Interviewer: The target is a GIY-YIG domain-containing protein from Candidatus Thorarchaeota: MKGAYVLIIRVKQPVSVQIKSLGNISFDPGEWIYIGSAMGDGSTSLENRLERHFRKDKTIYWHIDYLLDSVAELVEAIWTRSSRSIECDLVHLIDSHNDFIAGPNGFGSSDCKRGSSTHIYFYQGNNILRIVLIQSFQALGFQPSFTQDGQI

The starting binder is a nanobody: QVQLVESGGGLVQAGGSLRLSCAASGFTSRKRMDHWYRQAPGKEREWVAAIFYMNTSQHYADSVKGRFTISRDNAKNTVYLQMNSLKPEDTAVYYCNVREGTRGGGWETYWGQGTQVTVSS

A model of the two together, with the target as the first chain:
Amino acid sequence: MKGAYVLIIRVKQPVSVQIKSLGNISFDPGEWIYIGSAMGDGSTSLENRLERHFRKDKTIYWHIDYLLDSVAELVEAIWTRSSRSIECDLVHLIDSHNDFIAGPNGFGSSDCKRGSSTHIYFYQGNNILRIVLIQSFQALGFQPSFTQDGQI
Amino acid sequence: QVQLVESGGGLVQAGGSLRLSCAASGFTSRKRMDHWYRQAPGKEREWVAAIFYMNTSQHYADSVKGRFTISRDNAKNTVYLQMNSLKPEDTAVYYCNVREGTRGGGWETYWGQGTQVTVSS
Repeated sequence: MKGAYVLIIRVKQPVSVQIKSLGNISFDPGEWIYIGSAMGDGSTSLENRLERHFRKDKTIYWHIDYLLDSVAELVEAIWTRSSRSIECDLVHLIDSHNDFIAGPNGFGSSDCKRGSSTHIYFYQGNNILRIVLIQSFQALGFQPSFTQDGQI
Repeated sequence: QVQLVESGGGLVQAGGSLRLSCAASGFTSRKRMDHWYRQAPGKEREWVAAIFYMNTSQHYADSVKGRFTISRDNAKNTVYLQMNSLKPEDTAVYYCNVREGTRGGGWETYWGQGTQVTVSS
């Protein structure tokens, strides 16, 4: 199926990763989110992409793979089916939200033409993060679903 | 321009307490996270604790959990590290560190000069 998703990633202590195209990237302790989409077939389908993110022992390919190969914990994915691409709309909503801080420039960003430089964000708000993300999907007209193991 | 000045270090006996302060100036953004790091003689610098500007959560290294408390007074633009039940292993130079989100994405990092904490047995 086609759609978009947000990964919730918990970092317990500072994490540094070496990413060939970005150099040495540091992630502070707390809750991080990664915004992605799966608008293809096979390995780029929503089902396969989410299953892959939760899988250990995978070949590093995406920027997010470097973080997920570290001690950082992938806690949950929030996702929706969509026949249209909404990834950039989600990034725009998050980037404009006062409680999110943009991560490194160029992280995961490849298809958004509206000026966003990153698809990874730090959450510093007081509200429950899952609720904030549900509201973000609802603002775009979607009722999201959840997974804690990548099975949908 | 961000400037960070640590204070409150000193000599204390094991089991004692100290309160470190980091007075900060030049912040223009709520998009920041404040840290304490420490470096013992002959060792690499290690992370101790973190707190967000929004006071949403506090994070601690396992070696200090239950003994140290990080807090912030936004009116004074000051971050504190309350250190209780001090051990000789806590002897180090303690550094204030601030990471601030930038307009171009990513983070800028600022360090203080450090304050010495010595815990005698």

How does it sit?

Designer: Numbering each chain sequentially, without an antibody scheme, binder His35 and Arg99 converge on target Asp28, while binder Trp47 and His59 lie against target Pro29. Binder Lys31, Met33, Phe52 and Trp107 cover the target's hydrophobic Ile101 and Phe122. Every structure and outcome here reflects a computed prediction, not a laboratory measurement.

Interviewer: What do the mutations K31R, T56G and G106P do together?

Designer: The variant scores about level with the start, which stays. Originally, Lys31 rests on target Ile101, while Thr56 and Gly106 only graze the target. The new residues cannot be placed reliably, so contacts don't explain the tie.

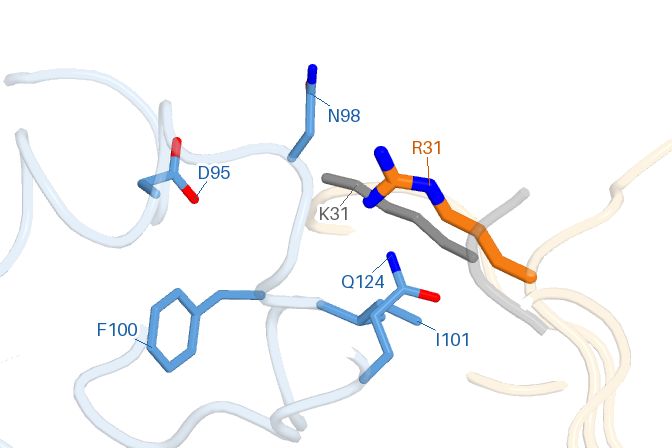
K31R is shown near target Ile101 and Gln124, with the old side chain gray, the new one orange and target residues blue. The close-ups each come from a single predicted structure, whose polar contacts are dashed; the discussion ignores those that don't recur across predictions.

Interviewer: And G104I, in CDR3?

Designer: It is expected to hurt. The Gly104 backbone hydrogen-bonds to target Asn105, whereas the isoleucine's position is uncertain. A branched side chain may restrict the loop shape that allows that bond.

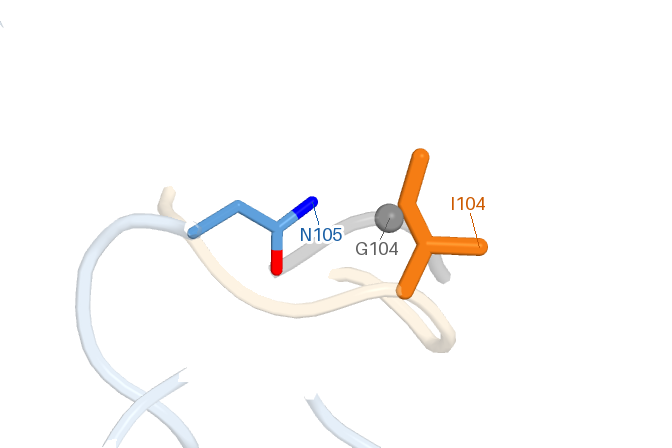
G104I is shown beside target Asn105.

Interviewer: What about R30F with G105I?

Designer: The modelled interface deteriorates. The Arg30 backbone hydrogen-bonds to target Gln124, and Gly105 brushes the target loop around Gly103. Neither replacement has a dependable placement. Hydrophobic bulk may fit poorly, but either mutation could be responsible.

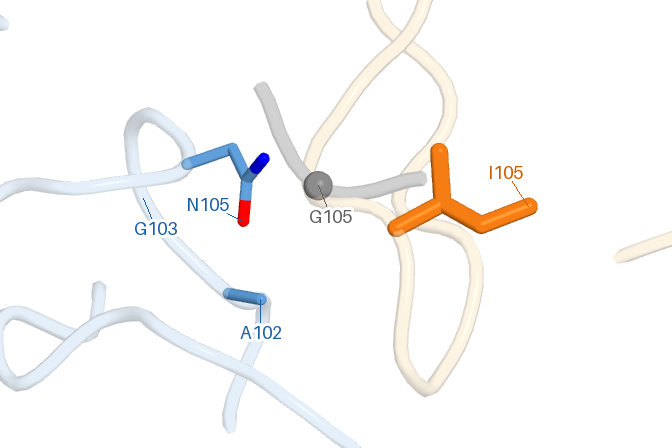
G105I is shown with target Ala102, Gly103 and Asn105.

Interviewer: How do F52N, G106P and W107P fare?

Designer: They come out roughly even, so the start remains. Asn52 trades packing against target Phe122 for a hydrogen bond to the backbone of target Gln124, which binder Met54 no longer touches. Pro106 meets target Asn105, but Pro107 gives up tryptophan's cover of target Ile101 and Phe122. These changes may cancel.

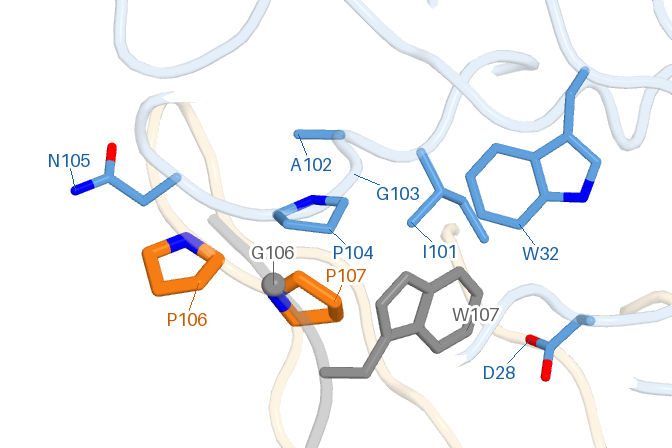
W107P and G106P are shown along the target stretch from Ile101 to Asn105.

Interviewer: And F52N alone, in CDR2?

Designer: A large predicted gain makes it the best design so far. Asn52 leaves target Phe122 and only skims target Gln124. Binder Ala50 now reaches target Pro29, while binder Arg30 and Met54 lose their Gln124 contacts. Removing the ring may let the nanobody settle differently, though the contacts hardly explain so large a change. The prolines apparently offset this benefit earlier.

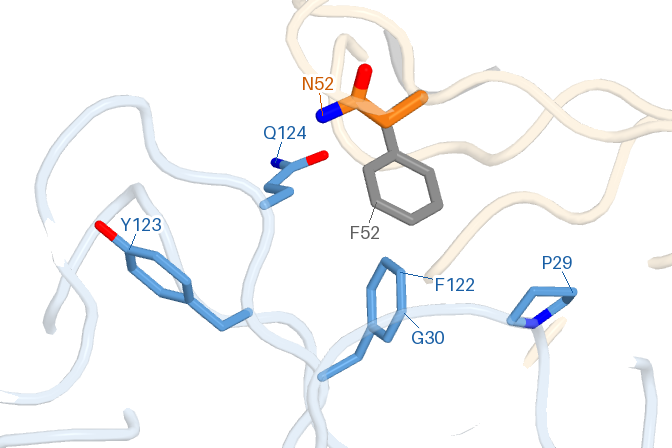
F52N is shown with target Pro29, Phe122 and Gln124.

Interviewer: With Asn52 carried forward, what about R99V, G104P and G105Y?

Designer: That variant scores far below the best design so far. Arg99 forms a salt bridge with target Asp28 and hydrogen-bonds to the backbone of target Ser26; valine's side chain can do neither. Replacing the glycines may also distort CDR3, including Gly104's bond to target Asn105. All the new placements are uncertain.

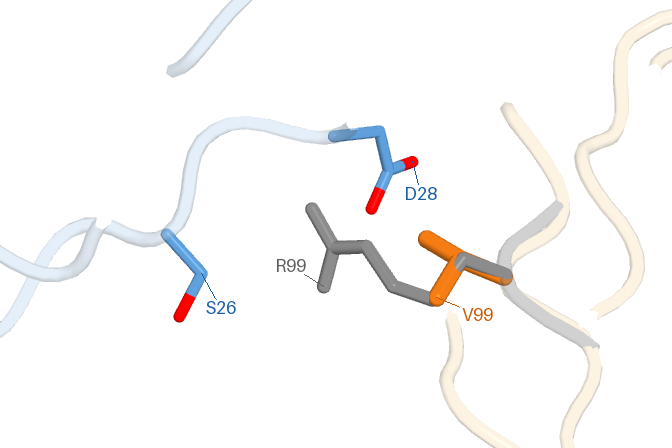
R99V is overlaid on the earlier design's pose beside target Ser26 and Asp28.

Interviewer: What happens with K31N, M33V and Y53A?

Designer: The modelled interface improves, and all three are kept. Asn31 stays against target Ile101, exchanging lysine's hydrogen bond to the backbone of target Phe100 for one to target Gln124. Val33 retains target Asp28 and Phe122 but releases Pro29, which binder His35 now touches. Ala53 grazes Gln124, where tyrosine had no steady contact, and binder Met54 returns to Gln124. Smaller side chains may allow a closer fit, but none earns individual credit.

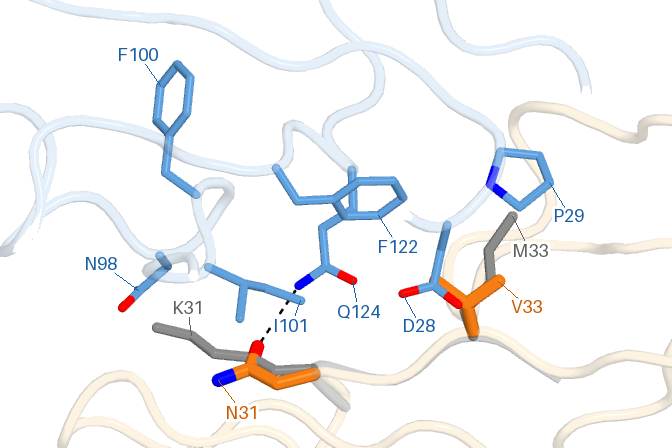
K31N and M33V are shown with target Asp28, Pro29, Ile101, Phe122 and Gln124.

Interviewer: What does M54K do on that background?

Designer: It makes little predicted difference and isn't kept. Lysine preserves methionine's contact with target Gln124, adding a salt bridge to target Asp99 and a hydrogen bond to the backbone of target Asn98. The cost of pulling water away from those groups may offset their pairing.

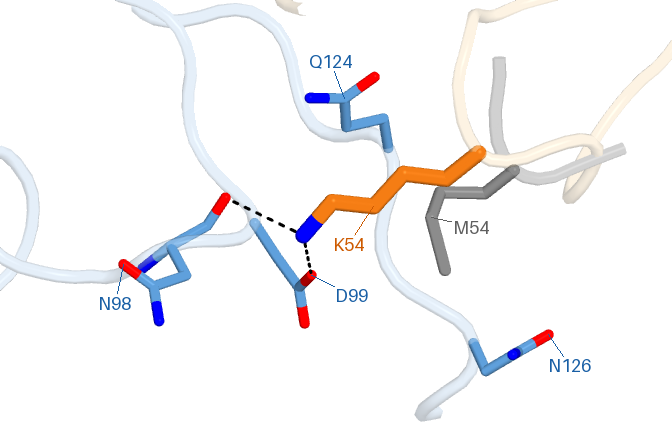
M54K is shown with target Asn98, Asp99 and Gln124.

Interviewer: And A50L with R99Y?

Designer: They bring a large predicted loss. Ala50 sits against target Pro29, where leucine may be too big, and tyrosine lacks Arg99's charge for target Asp28. Neither new residue is placed with confidence, and their effects can't be separated.

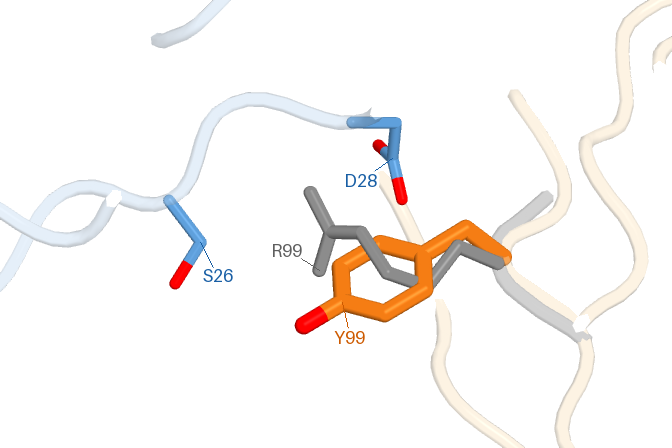
R99Y is overlaid on the earlier design's pose near target Ser26 and Asp28.

Interviewer: How about M54K with G101R?

Designer: This variant scores above the best design so far and replaces it. Lys54 again pairs with target Asp99. Where Gly101 only brushed target Ile101, Arg101 lies along target Ile101 and Ala102, hydrogen-bonding to the target's Ala102 and Gly103 backbones and to its Asn105. Binder Asn31 loses its bond to target Gln124, and binder Trp107 leaves target Phe122. Since M54K alone is neutral, arginine seems to make the difference, probably by combining a long packing stem with a polar tip.

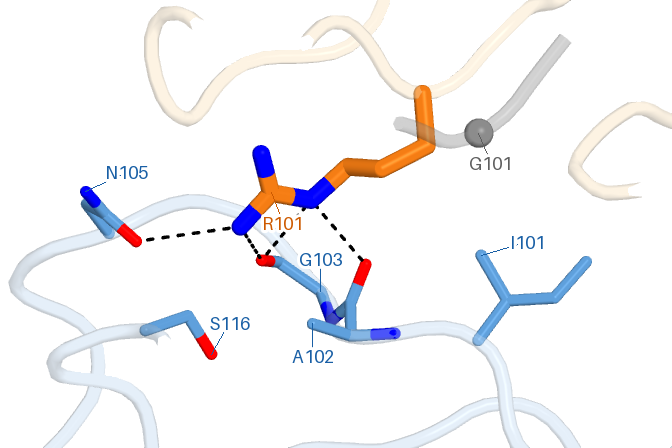
G101R is shown with target Ile101, Ala102, Gly103 and Asn105.

Interviewer: From there, what does R99E do?

Designer: The modelled interface deteriorates sharply. Glutamate has no reliable placement, but it would bring a negative charge toward target Asp28 in place of arginine's salt bridge and bond to target Ser26. Losing those interactions could also account for the valine and tyrosine variants.

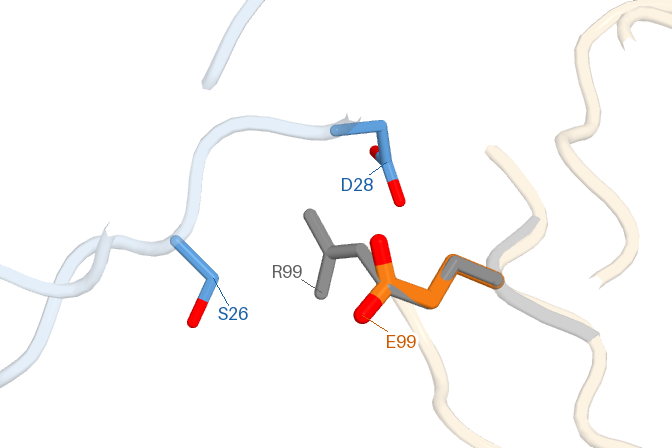
R99E is overlaid on the earlier design's pose with target Ser26 and Asp28.

Interviewer: What about N31P, K54D and G105S?

Designer: Together they are expected to hurt badly. Their positions are unclear, so the reasons are tentative. Proline may disturb CDR1 where Asn31 meets target Ile101, aspartate may repel target Asp99, and serine may disrupt Gly105's backbone-to-backbone hydrogen bond with target Asn105.

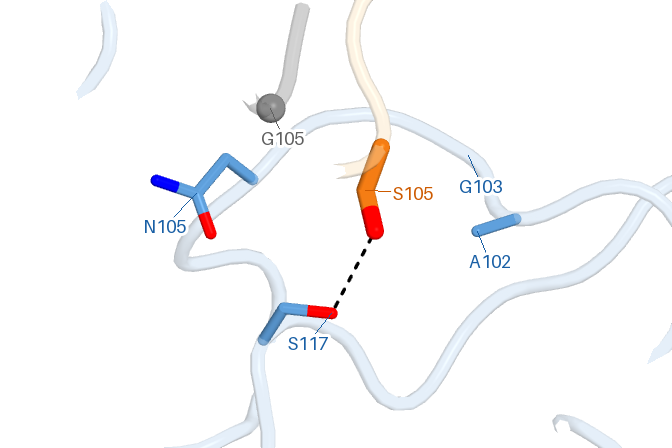
G105S is shown near target Ala102, Gly103 and Asn105.

Interviewer: And H35R, H59Y and R101T?

Designer: The predicted loss is large. Arg35 makes a salt bridge with target Asp28 but gives up histidine's packing there and on target Pro29. Tyr59 keeps histidine's contacts with target Pro29 and Gly30. Thr101 still touches target Ile101 but lacks arginine's hydrogen bonds. Positions 35 and 101 are plausible causes, though neither is isolated.

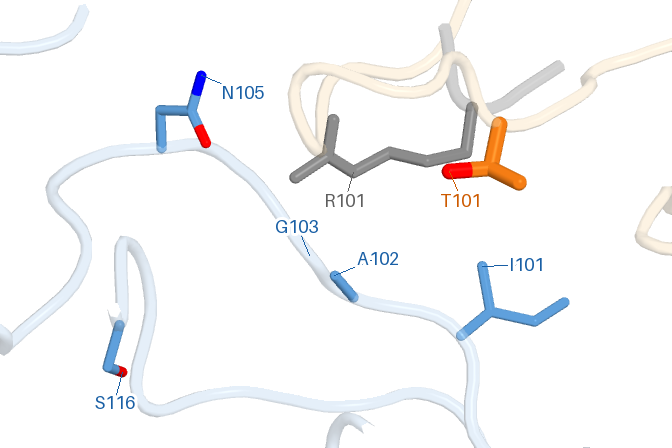
R101T is shown with target Ile101, Ala102, Gly103 and Asn105.

Interviewer: How does N31V fare?

Designer: It scores far below the best design so far. Both asparagine and valine rest against target Ile101, so the contacts don't explain why.

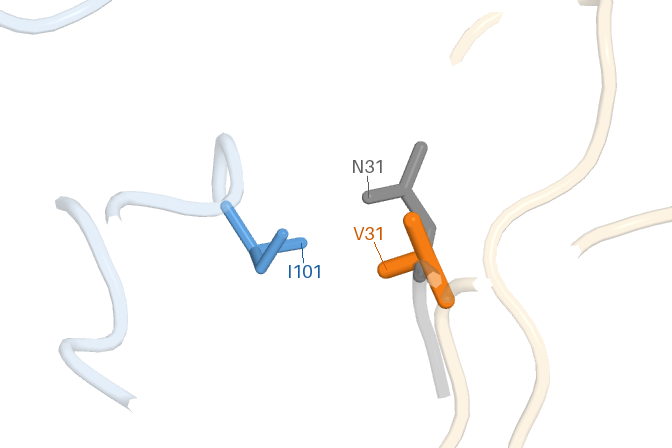
N31V is shown beside target Ile101.

Interviewer: And R101I?

Designer: It is a predicted loss. Isoleucine keeps the contact with target Ile101 but loses the hydrogen bonds to target Ala102, Gly103 and Asn105. Binder Gly104 regains its backbone bond to Asn105, apparently without compensating. As with threonine, packing alone seems a poor substitute for arginine's polar reach.

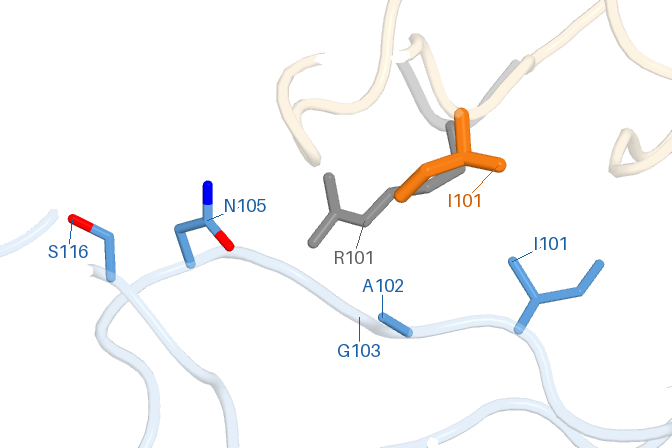
R101I is shown with target Ile101, Ala102, Gly103 and Asn105.

Interviewer: Which design is best overall?

Designer: The one carrying K31N, M33V, F52N, Y53A, M54K and G101R. It scores far above the start, and its interface is predicted with confidence.

Its sequence is: QVQLVESGGGLVQAGGSLRLSCAASGFTSRNRVDHWYRQAPGKEREWVAAINAKNTSQHYADSVKGRFTISRDNAKNTVYLQMNSLKPEDTAVYYCNVRERTRGGGWETYWGQGTQVTVSS

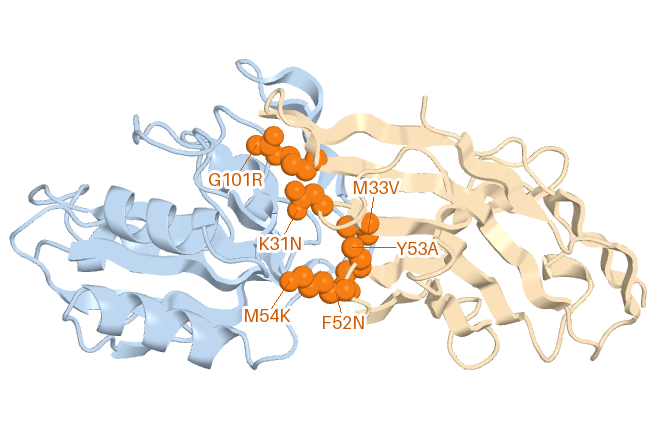
The whole final complex is shown with the target pale blue, the binder pale orange and the side chains that differ from the start as orange spheres.

Interviewer: So what does this target want from a binder?

Designer: The predictions favor arginine at binder position 99, joining His35 around target Asp28, and another at 101, reaching along the target from Ile101 to Asn105. Binder Trp47, Ala50 and His59 supply packing around target Pro29, while Val33 and Trp107 offer hydrophobic surfaces to target Phe122 and Ile101, respectively. Small, polar asparagine is preferred over phenylalanine at 52 and over valine at 31. Lys54 complements target Asp99, though it brings no clear gain alone.

The predictions argue against removing Arg99's positive charge, shortening Arg101 or putting bulk at Gly104. Replacing Gly105, enlarging Ala50 and making position 54 acidic also look unfavorable, but that evidence comes only from combined mutations.